Engineer: The target is the fimbria/pilus periplasmic chaperone of Raoultella planticola.

Target sequence: MSQIRISSKINSLFFTLILCLFFGKLAHADIAIDPIHIELGGAESKTQVKLYNNSNDEYVYRSGIIRRQVNGKFDKESKLYLIYPPIGLLKSNSNVELGVVKMKGSIHRVNEKIYLYIQLIPKREEALSEDLVINLTTTILVEIKRKE

Starting minibinder: MIFFKQKKFKSQKIKVKDPDNPPGKMVFKLTRELDIDEDVPLKQQITFELKKPLPFKELEKLIKKKLKKKGLDADLDLDEDGELVLEVSDPDD

Co-folded model of the target and the binder:
């Protein structure tokens, strides 16, 4: 019984120390999106995307639709799909849900590479009073595939 | 989950007349592109704007401090030509 009691105290301390190390590494995955693959068309004209913020930072998000050209560059915007809301606040340690809708009567051609984009812009309240302004902007793309 | 790693942002060089007292109008713009699961491209861009002159050591300390809060490592170097070189990357394991 003494071994169990001593083992419990030592295991708790080691477990706590190990958890701190693991949590440190796990905290590096700040932003997540689900799903990462979207199919729309036929009977499914709309879906949802969840954007997760697992960080202590706050962001403004901007969303939209882009098309990838044959040369690999992107151009704005398609009249095929709509994503909403187009702008919003992503609070620390939170998530938001965005809607994606296929426009009525639109035709997604087989060779068109269409993406939703989500751009995360850090809130700048700290930057207004600082000698050094740092802005980290992240843009996530999720392909929208046509569904027959 | 993971991610093909391009560890470093594209670095930039900025010429300064006095490296110990850089001008207050320095702007760095660094970019990197990542592929998450090869199907989810991601682009990151960092813009630094120095609003007033800071000595080199103080500037490096401030950059490192602010980027560490964002999970990034930074090095500020001065090359032989008197140019400031900023390197930004993910932390080493």

Analyst: All structures and binding outcomes here are computed, not measured.

Engineer: The first binder variant has serine in place of Gln45, arginine in place of Lys52, histidine in place of Leu54 and phenylalanine in place of Leu62. What do the original residues touch, and how does it fare?

Analyst: Gln45 pairs backbones with target Thr137, Lys52 salt-bridges target Asp131, Leu54 grazes that aspartate, and Leu62 rests on target Leu132. The variant ranks worse, so the start remains the working design. It has no reliable predicted placement, leaving the cause unclear.

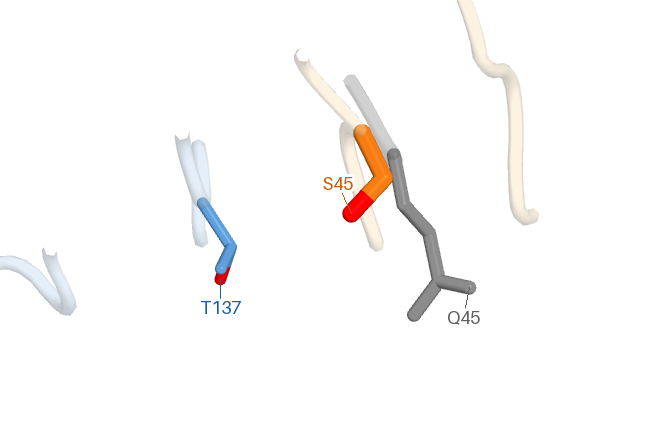
Serine in place of Gln45 near target Thr137, with the old side chain gray, the new one orange and the target blue. Throughout, dashed lines are the polar contacts of just the one model drawn; the description keeps to bonds found in a majority of the models.

Engineer: What about histidine in place of Lys51, lysine in place of Leu54 and serine in place of Ile63?

Analyst: Loop residue Lys51 touches target Asp131 and Val133, and helix residue Ile63 meets target Leu132. This ranks better and becomes the working design. Lys54 salt-bridges target Asp131, and binder Lys66 gains a hydrogen bond to target Leu132's backbone. The charge pairing may outweigh Ser63's lighter contact.

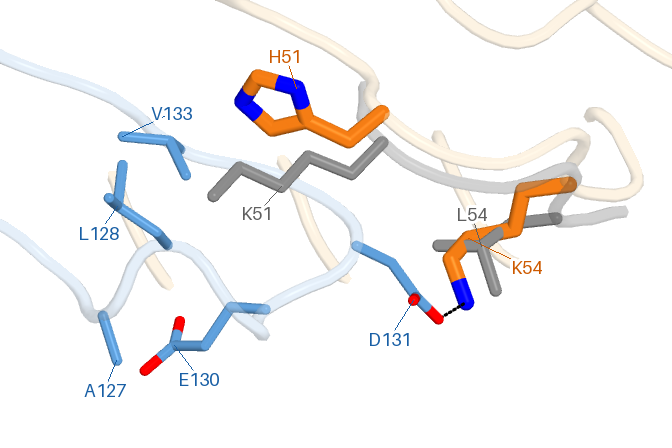
Histidine in place of Lys51 and lysine in place of Leu54, near target Asp131 and Val133.

Engineer: And valine in place of Phe48, aspartate in place of His51 and arginine in place of Lys54?

Analyst: Phe48 covers target Leu132 and Ile134, His51 lies against target Val133, and Lys54 holds that bridge. The result ranks far worse. Val48 keeps both partners, but Arg54 loses the bridge, and Asp51 sits against target Asp131, where like charges probably repel.

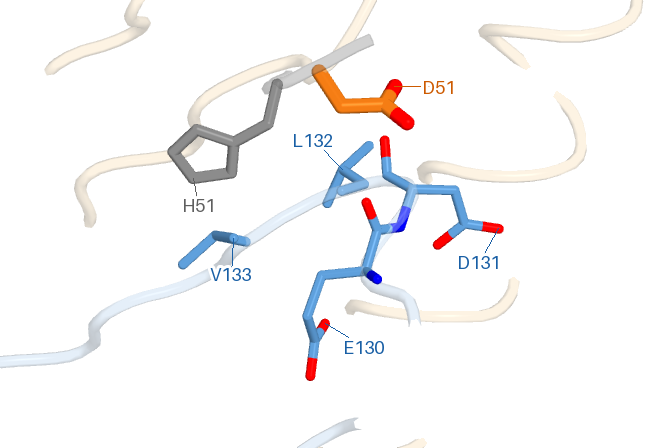
Aspartate in place of His51, near target Glu130, Asp131 and Val133.

Engineer: How about threonine in place of Asp39, isoleucine in place of Pro41, aspartate in place of Gln45 and lysine in place of His51?

Analyst: Asp39 touches target His37 and lies near the like-charged target Glu143. Pro41, Gln45 and His51 bond to the target backbone at Leu141, Thr137 and Asp131. The set ranks better and is kept. The binder shifts, Thr39 pairs backbones with target Glu143, and Ile41 reaches target Phe74 and Tyr115. Less repulsion and more hydrophobic burial may both contribute.

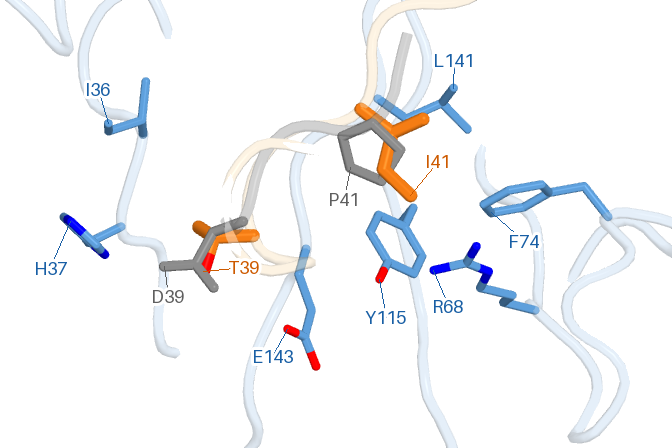
Isoleucine in place of Pro41 and threonine in place of Asp39, near target Phe74, Tyr115, Leu141 and Glu143.

Engineer: Next is methionine in place of Gln44, glutamine in place of Lys52, phenylalanine in place of Leu62 and arginine in place of Lys70.

Analyst: Gln44 hydrogen-bonds to target Thr138, Lys52 touches target Asp131, Leu62 meets target Leu132, and Lys70 spans target Ile134 and Leu136. This one ranks far worse. Met44 trades its partner for target Leu136, Phe62 nearly loses contact, and binder Lys66 loses polar links. Arg70's new bond to target Ile134's backbone apparently cannot compensate.

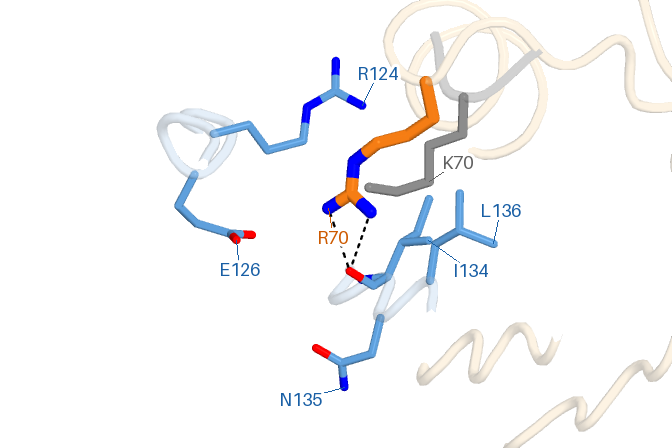
Arginine in place of Lys70, near target Ile134 and Leu136.

Engineer: What of leucine in place of Val40, valine in place of Ile41 and tyrosine in place of Leu42?

Analyst: These strand residues touch target Ile36, the Phe74 patch and Phe23, respectively. The ranking is about level, so the working design stays. In a shifted pose, Tyr42 reaches target Ile31 and Ile140 while Val41 loses both aromatic partners, perhaps an even trade.

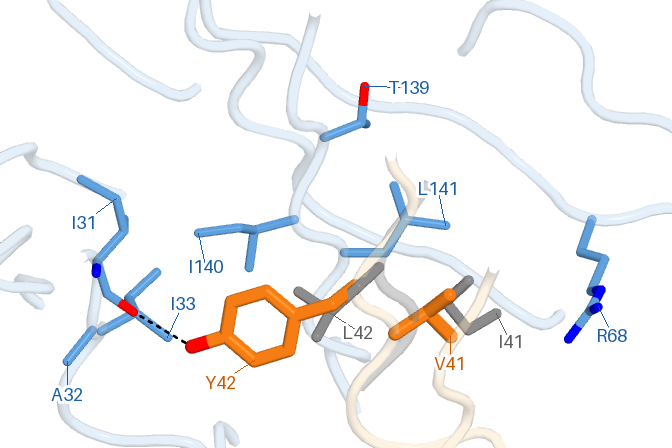
Tyrosine in place of Leu42 and valine in place of Ile41, near target Ile31, Ile140 and Leu141.

Engineer: And leucine in place of Glu33, serine in place of Lys52, proline in place of Lys70 and glutamine in place of Asp90?

Analyst: Glu33 and Asp90 only brush target Arg68 and Leu26, while the lysines touch target Asp131, Ile134 and Leu136. It ranks worse. The binder moves, Pro70 keeps only target Leu136, and binder Gln44 leaves target Thr138. Proline, lacking a backbone NH, may disturb the helix.

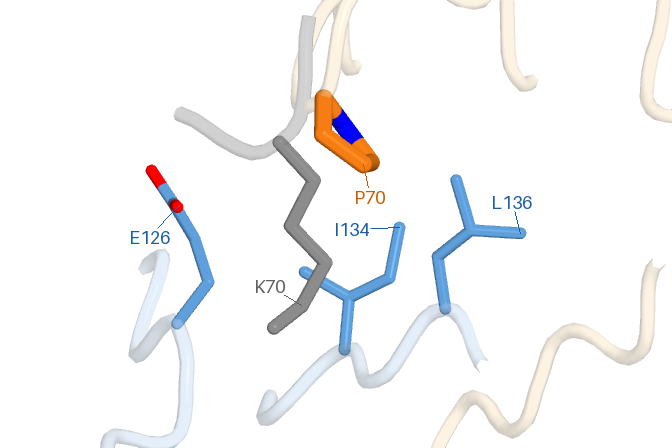
Proline in place of Lys70, near target Ile134 and Leu136.

Engineer: On the helix, what about tryptophan in place of Leu62, phenylalanine in place of Leu67 and aspartate in place of Lys69?

Analyst: The leucines meet target Leu132 and Ile134, and Lys69 has no steady partner. The variant ranks about the same and is set aside. The rings reach the same residues, so extra bulk seems to add little.

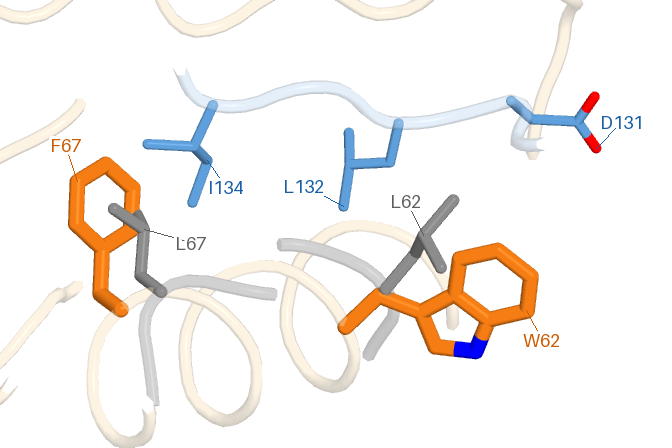
Tryptophan in place of Leu62 and phenylalanine in place of Leu67, near target Leu132 and Ile134.

Engineer: What does isoleucine in place of Phe4 do alone?

Analyst: Phe4, in a loop, grazes target Phe22. The substitution ranks better and carries forward. Ile4 makes no lasting contact, but binder Asp37 and Thr39 gain hydrogen bonds to target His37 and Ile36. The effect is presumably indirect.

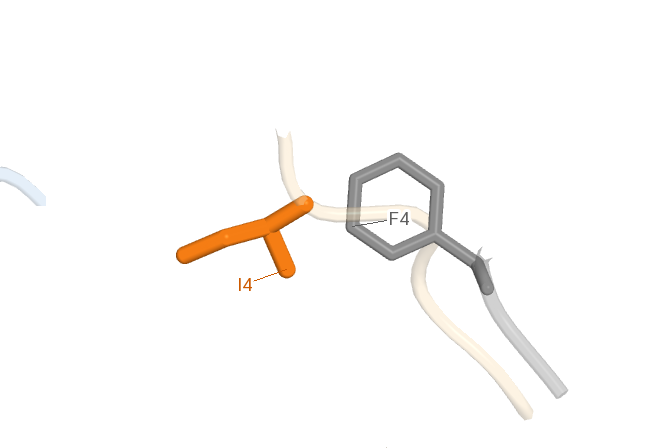
Isoleucine in place of Phe4, with the old binder overlaid on the new pose.

Engineer: Then valine in place of Ile46, glycine in place of Lys66 and arginine in place of Lys69?

Analyst: Ile46 touches target Leu136, and Lys69 is free. Lys66 bridges target Glu126 and Glu130 while lying across target Leu132 and Ile134. Together they rank worse. Arg69 picks up target Glu126, but Val46 and Gly66 only skim the surface. Losing lysine's combined charge and packing probably hurts.

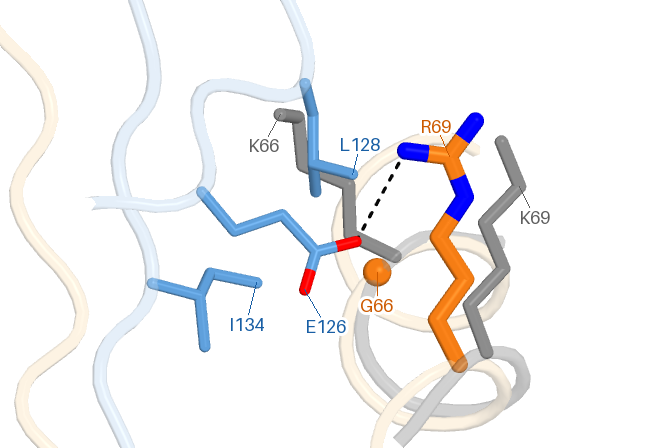
Glycine in place of Lys66 and arginine in place of Lys69 near target Glu126 and Ile134, with the old binder overlaid on the new pose.

Engineer: How about methionine in place of Lys70, phenylalanine in place of Leu72 and threonine in place of Asp77?

Analyst: Lys70 spans target Ile134 and Leu136, Leu72 just reaches the latter, and Asp77 has no steady contact. This ranks better and becomes the working design. Met70 keeps both partners, Phe72 settles against target Leu136, and Thr77 stays free. Fuller nonpolar cover plausibly suits this hydrophobic stretch.

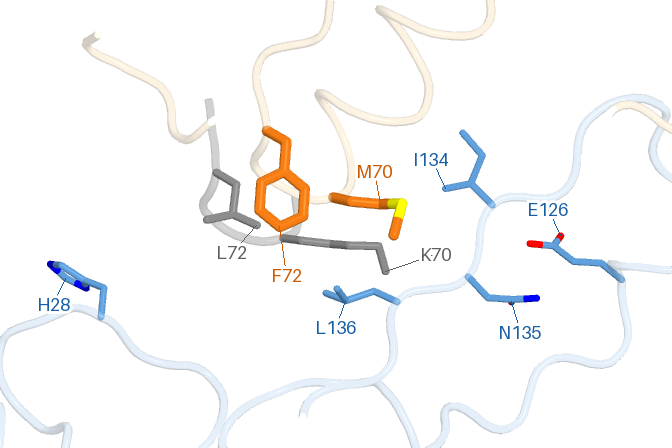
Methionine in place of Lys70 and phenylalanine in place of Leu72, near target Ile134 and Leu136.

Engineer: And threonine in place of Glu49?

Analyst: Glu49 pairs backbones with target Val133. The ranking hardly moves, and glutamate stays. Threonine makes the same bond, which likely depends little on the side chain.

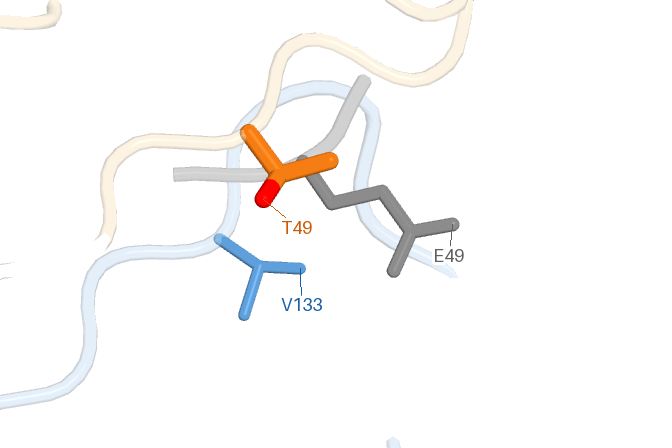
Threonine in place of Glu49, near target Val133.

Engineer: What happens with leucine in place of Lys54?

Analyst: Lys54 salt-bridges target Asp131. Leucine ranks worse. It cannot pair with the charge and scarcely reaches the aspartate. This isolates lysine's contribution, most likely through the bridge, which the earlier arginine also failed to make.

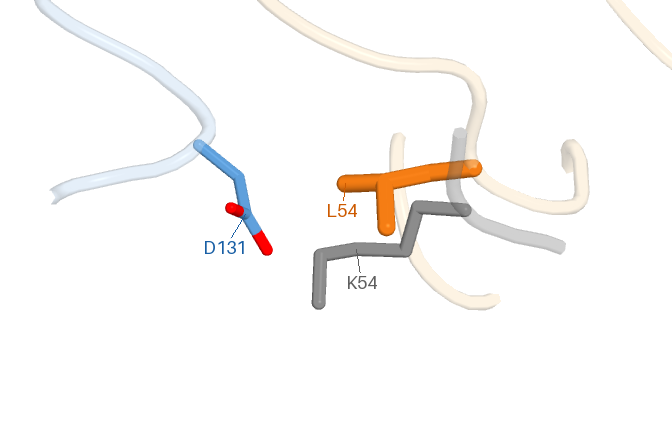
Leucine in place of Lys54, near target Asp131.

Engineer: Next door, asparagine in place of Pro53?

Analyst: Pro53 has no stable target contact. The variant ranks worse. Asn53 has none either, so contacts don't explain it. Proline may stiffen the loop facing target Asp131.

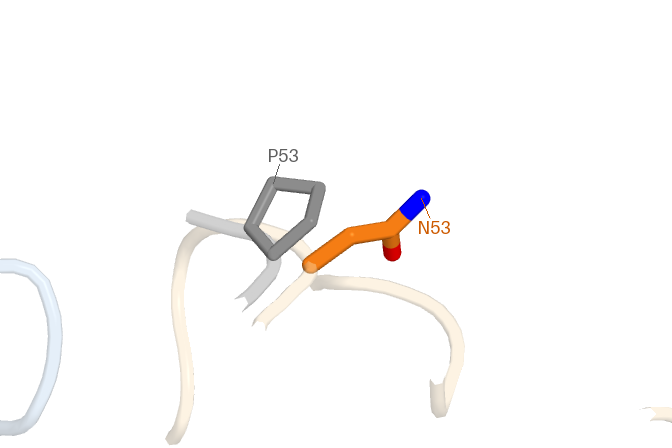
Asparagine in place of Pro53.

Engineer: What about tyrosine in place of Phe72?

Analyst: Phe72 rests on target Leu136. The two rank about equally, so phenylalanine remains. Tyr72 keeps that contact, though binder Met70 loses it, and the hydroxyl appears to offer nothing.

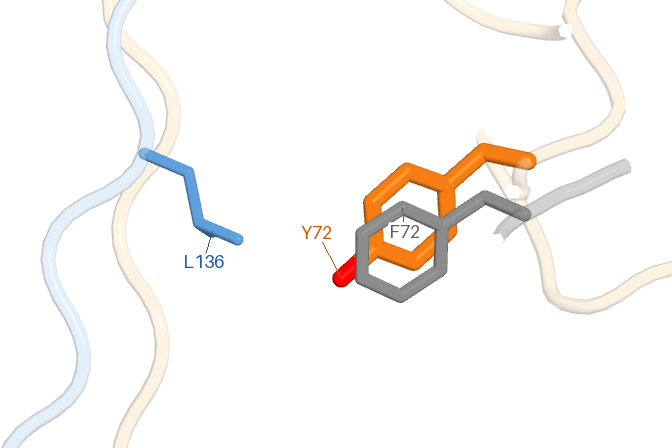
Tyrosine in place of Phe72, near target Leu136.

Engineer: And isoleucine in place of Lys43?

Analyst: Lys43 pairs backbones with target Thr139. The ranking is essentially unchanged, and lysine stays. Ile43 adds contact with target Phe74 and Leu141, perhaps redundantly, since binder Ile41 already covers both.

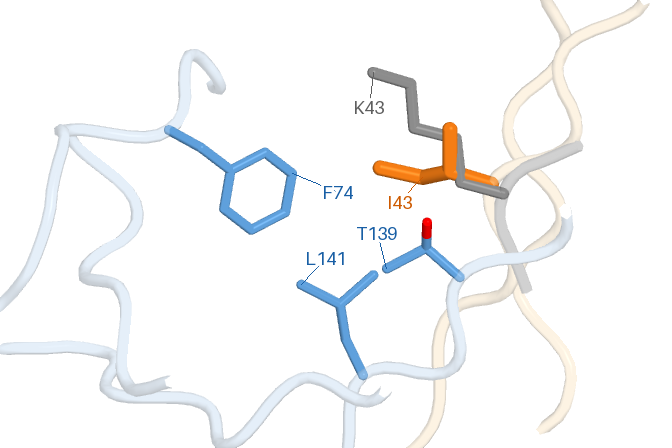
Isoleucine in place of Lys43, near target Phe74, Thr139 and Leu141.

Engineer: How about tyrosine in place of Phe3, glycine in place of Lys25 and isoleucine in place of Phe48?

Analyst: Only Phe48 steadily touches the target, at Leu132 and Ile134. This ranks about level and is not adopted. Ile48 keeps both partners, and binder Ile46 and Leu50 gain packing, possibly making up for the missing ring.

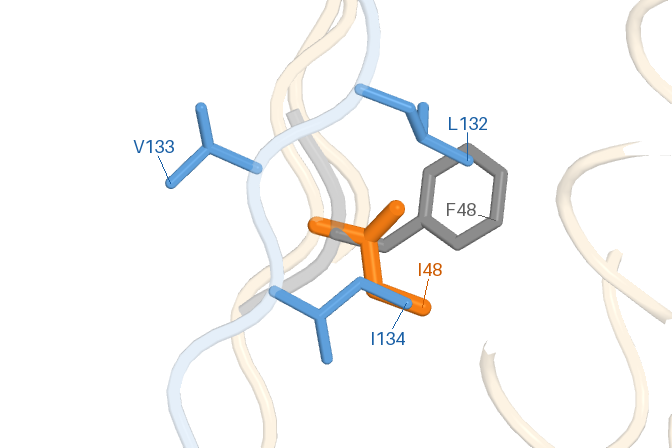
Isoleucine in place of Phe48, near target Leu132 and Ile134.

Engineer: And aspartate in place of Glu38, isoleucine in place of Phe48 and threonine in place of Glu49?

Analyst: Glu38 grazes target Glu143, and the other two line target Leu132 through Ile134. The combination ranks worse. The substituted positions keep their contacts, but binder Lys51 and Lys66 stop packing against target Val133 and Leu132. Either Asp38 or the pairing of two previously tolerated substitutions could be responsible.

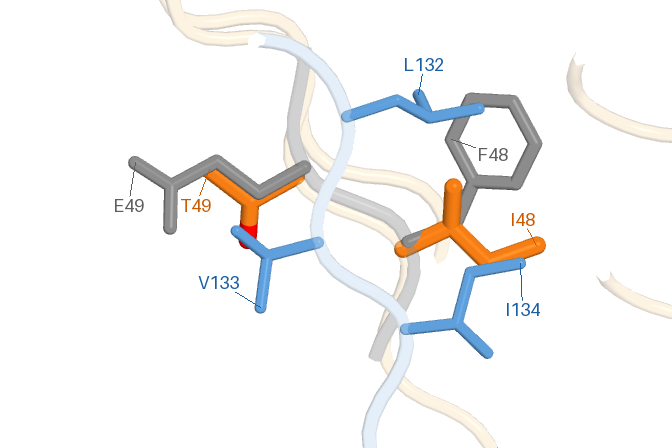
Isoleucine in place of Phe48 and threonine in place of Glu49, near target Leu132, Val133 and Ile134.

Engineer: Which design comes out best overall?

Analyst: The working design that gained Met70, Phe72 and Thr77, and already carried Ile4, Thr39, Ile41, Asp45, Lys54 and Ser63. It ranks far better than the start, with a confidently predicted interface.

Its sequence: MIFIKQKKFKSQKIKVKDPDNPPGKMVFKLTRELDIDETVILKQDITFELKKPKPFKELEKLSKKKLKKMGFDADLTLDEDGELVLEVSDPDD

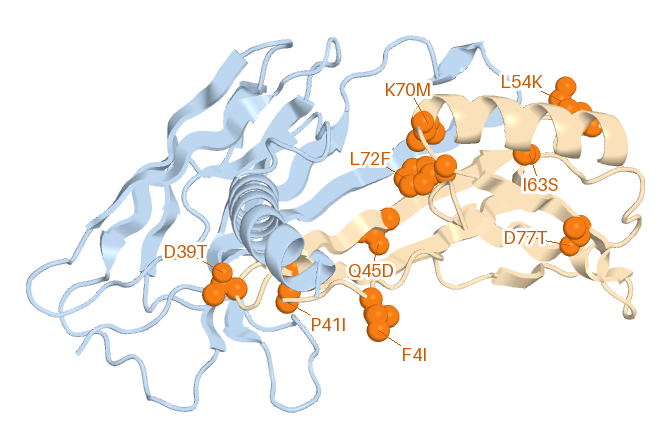
The whole final complex, target pale blue and binder pale orange, with side chains that differ from the start as orange spheres.

Engineer: So what does this target want from a binder?

Analyst: The predictions favor an extended binder segment, positions 39 to 51, pairing backbones with the target from Glu143 to Asp131. Around it they favor nonpolar cover: Ile41 against target Phe74, Tyr115 and Leu141, and Phe48, Leu62, Leu67, Met70 and Phe72 over target Leu132, Ile134 and Leu136.

At the target's acidic loop they favor binder Lys54 by Asp131 and binder Lys66 by Glu130, with binder Pro53 retained. Near target Glu143 they favor a neutral residue at 39, and they prefer isoleucine to phenylalanine at 4.

They argue against acidic side chains beside the target's acids, and against glycine or proline in the contacting helix. The preferences at 4, 53 and 54 rest on single substitutions, while the rest are inferred from contacts and grouped changes.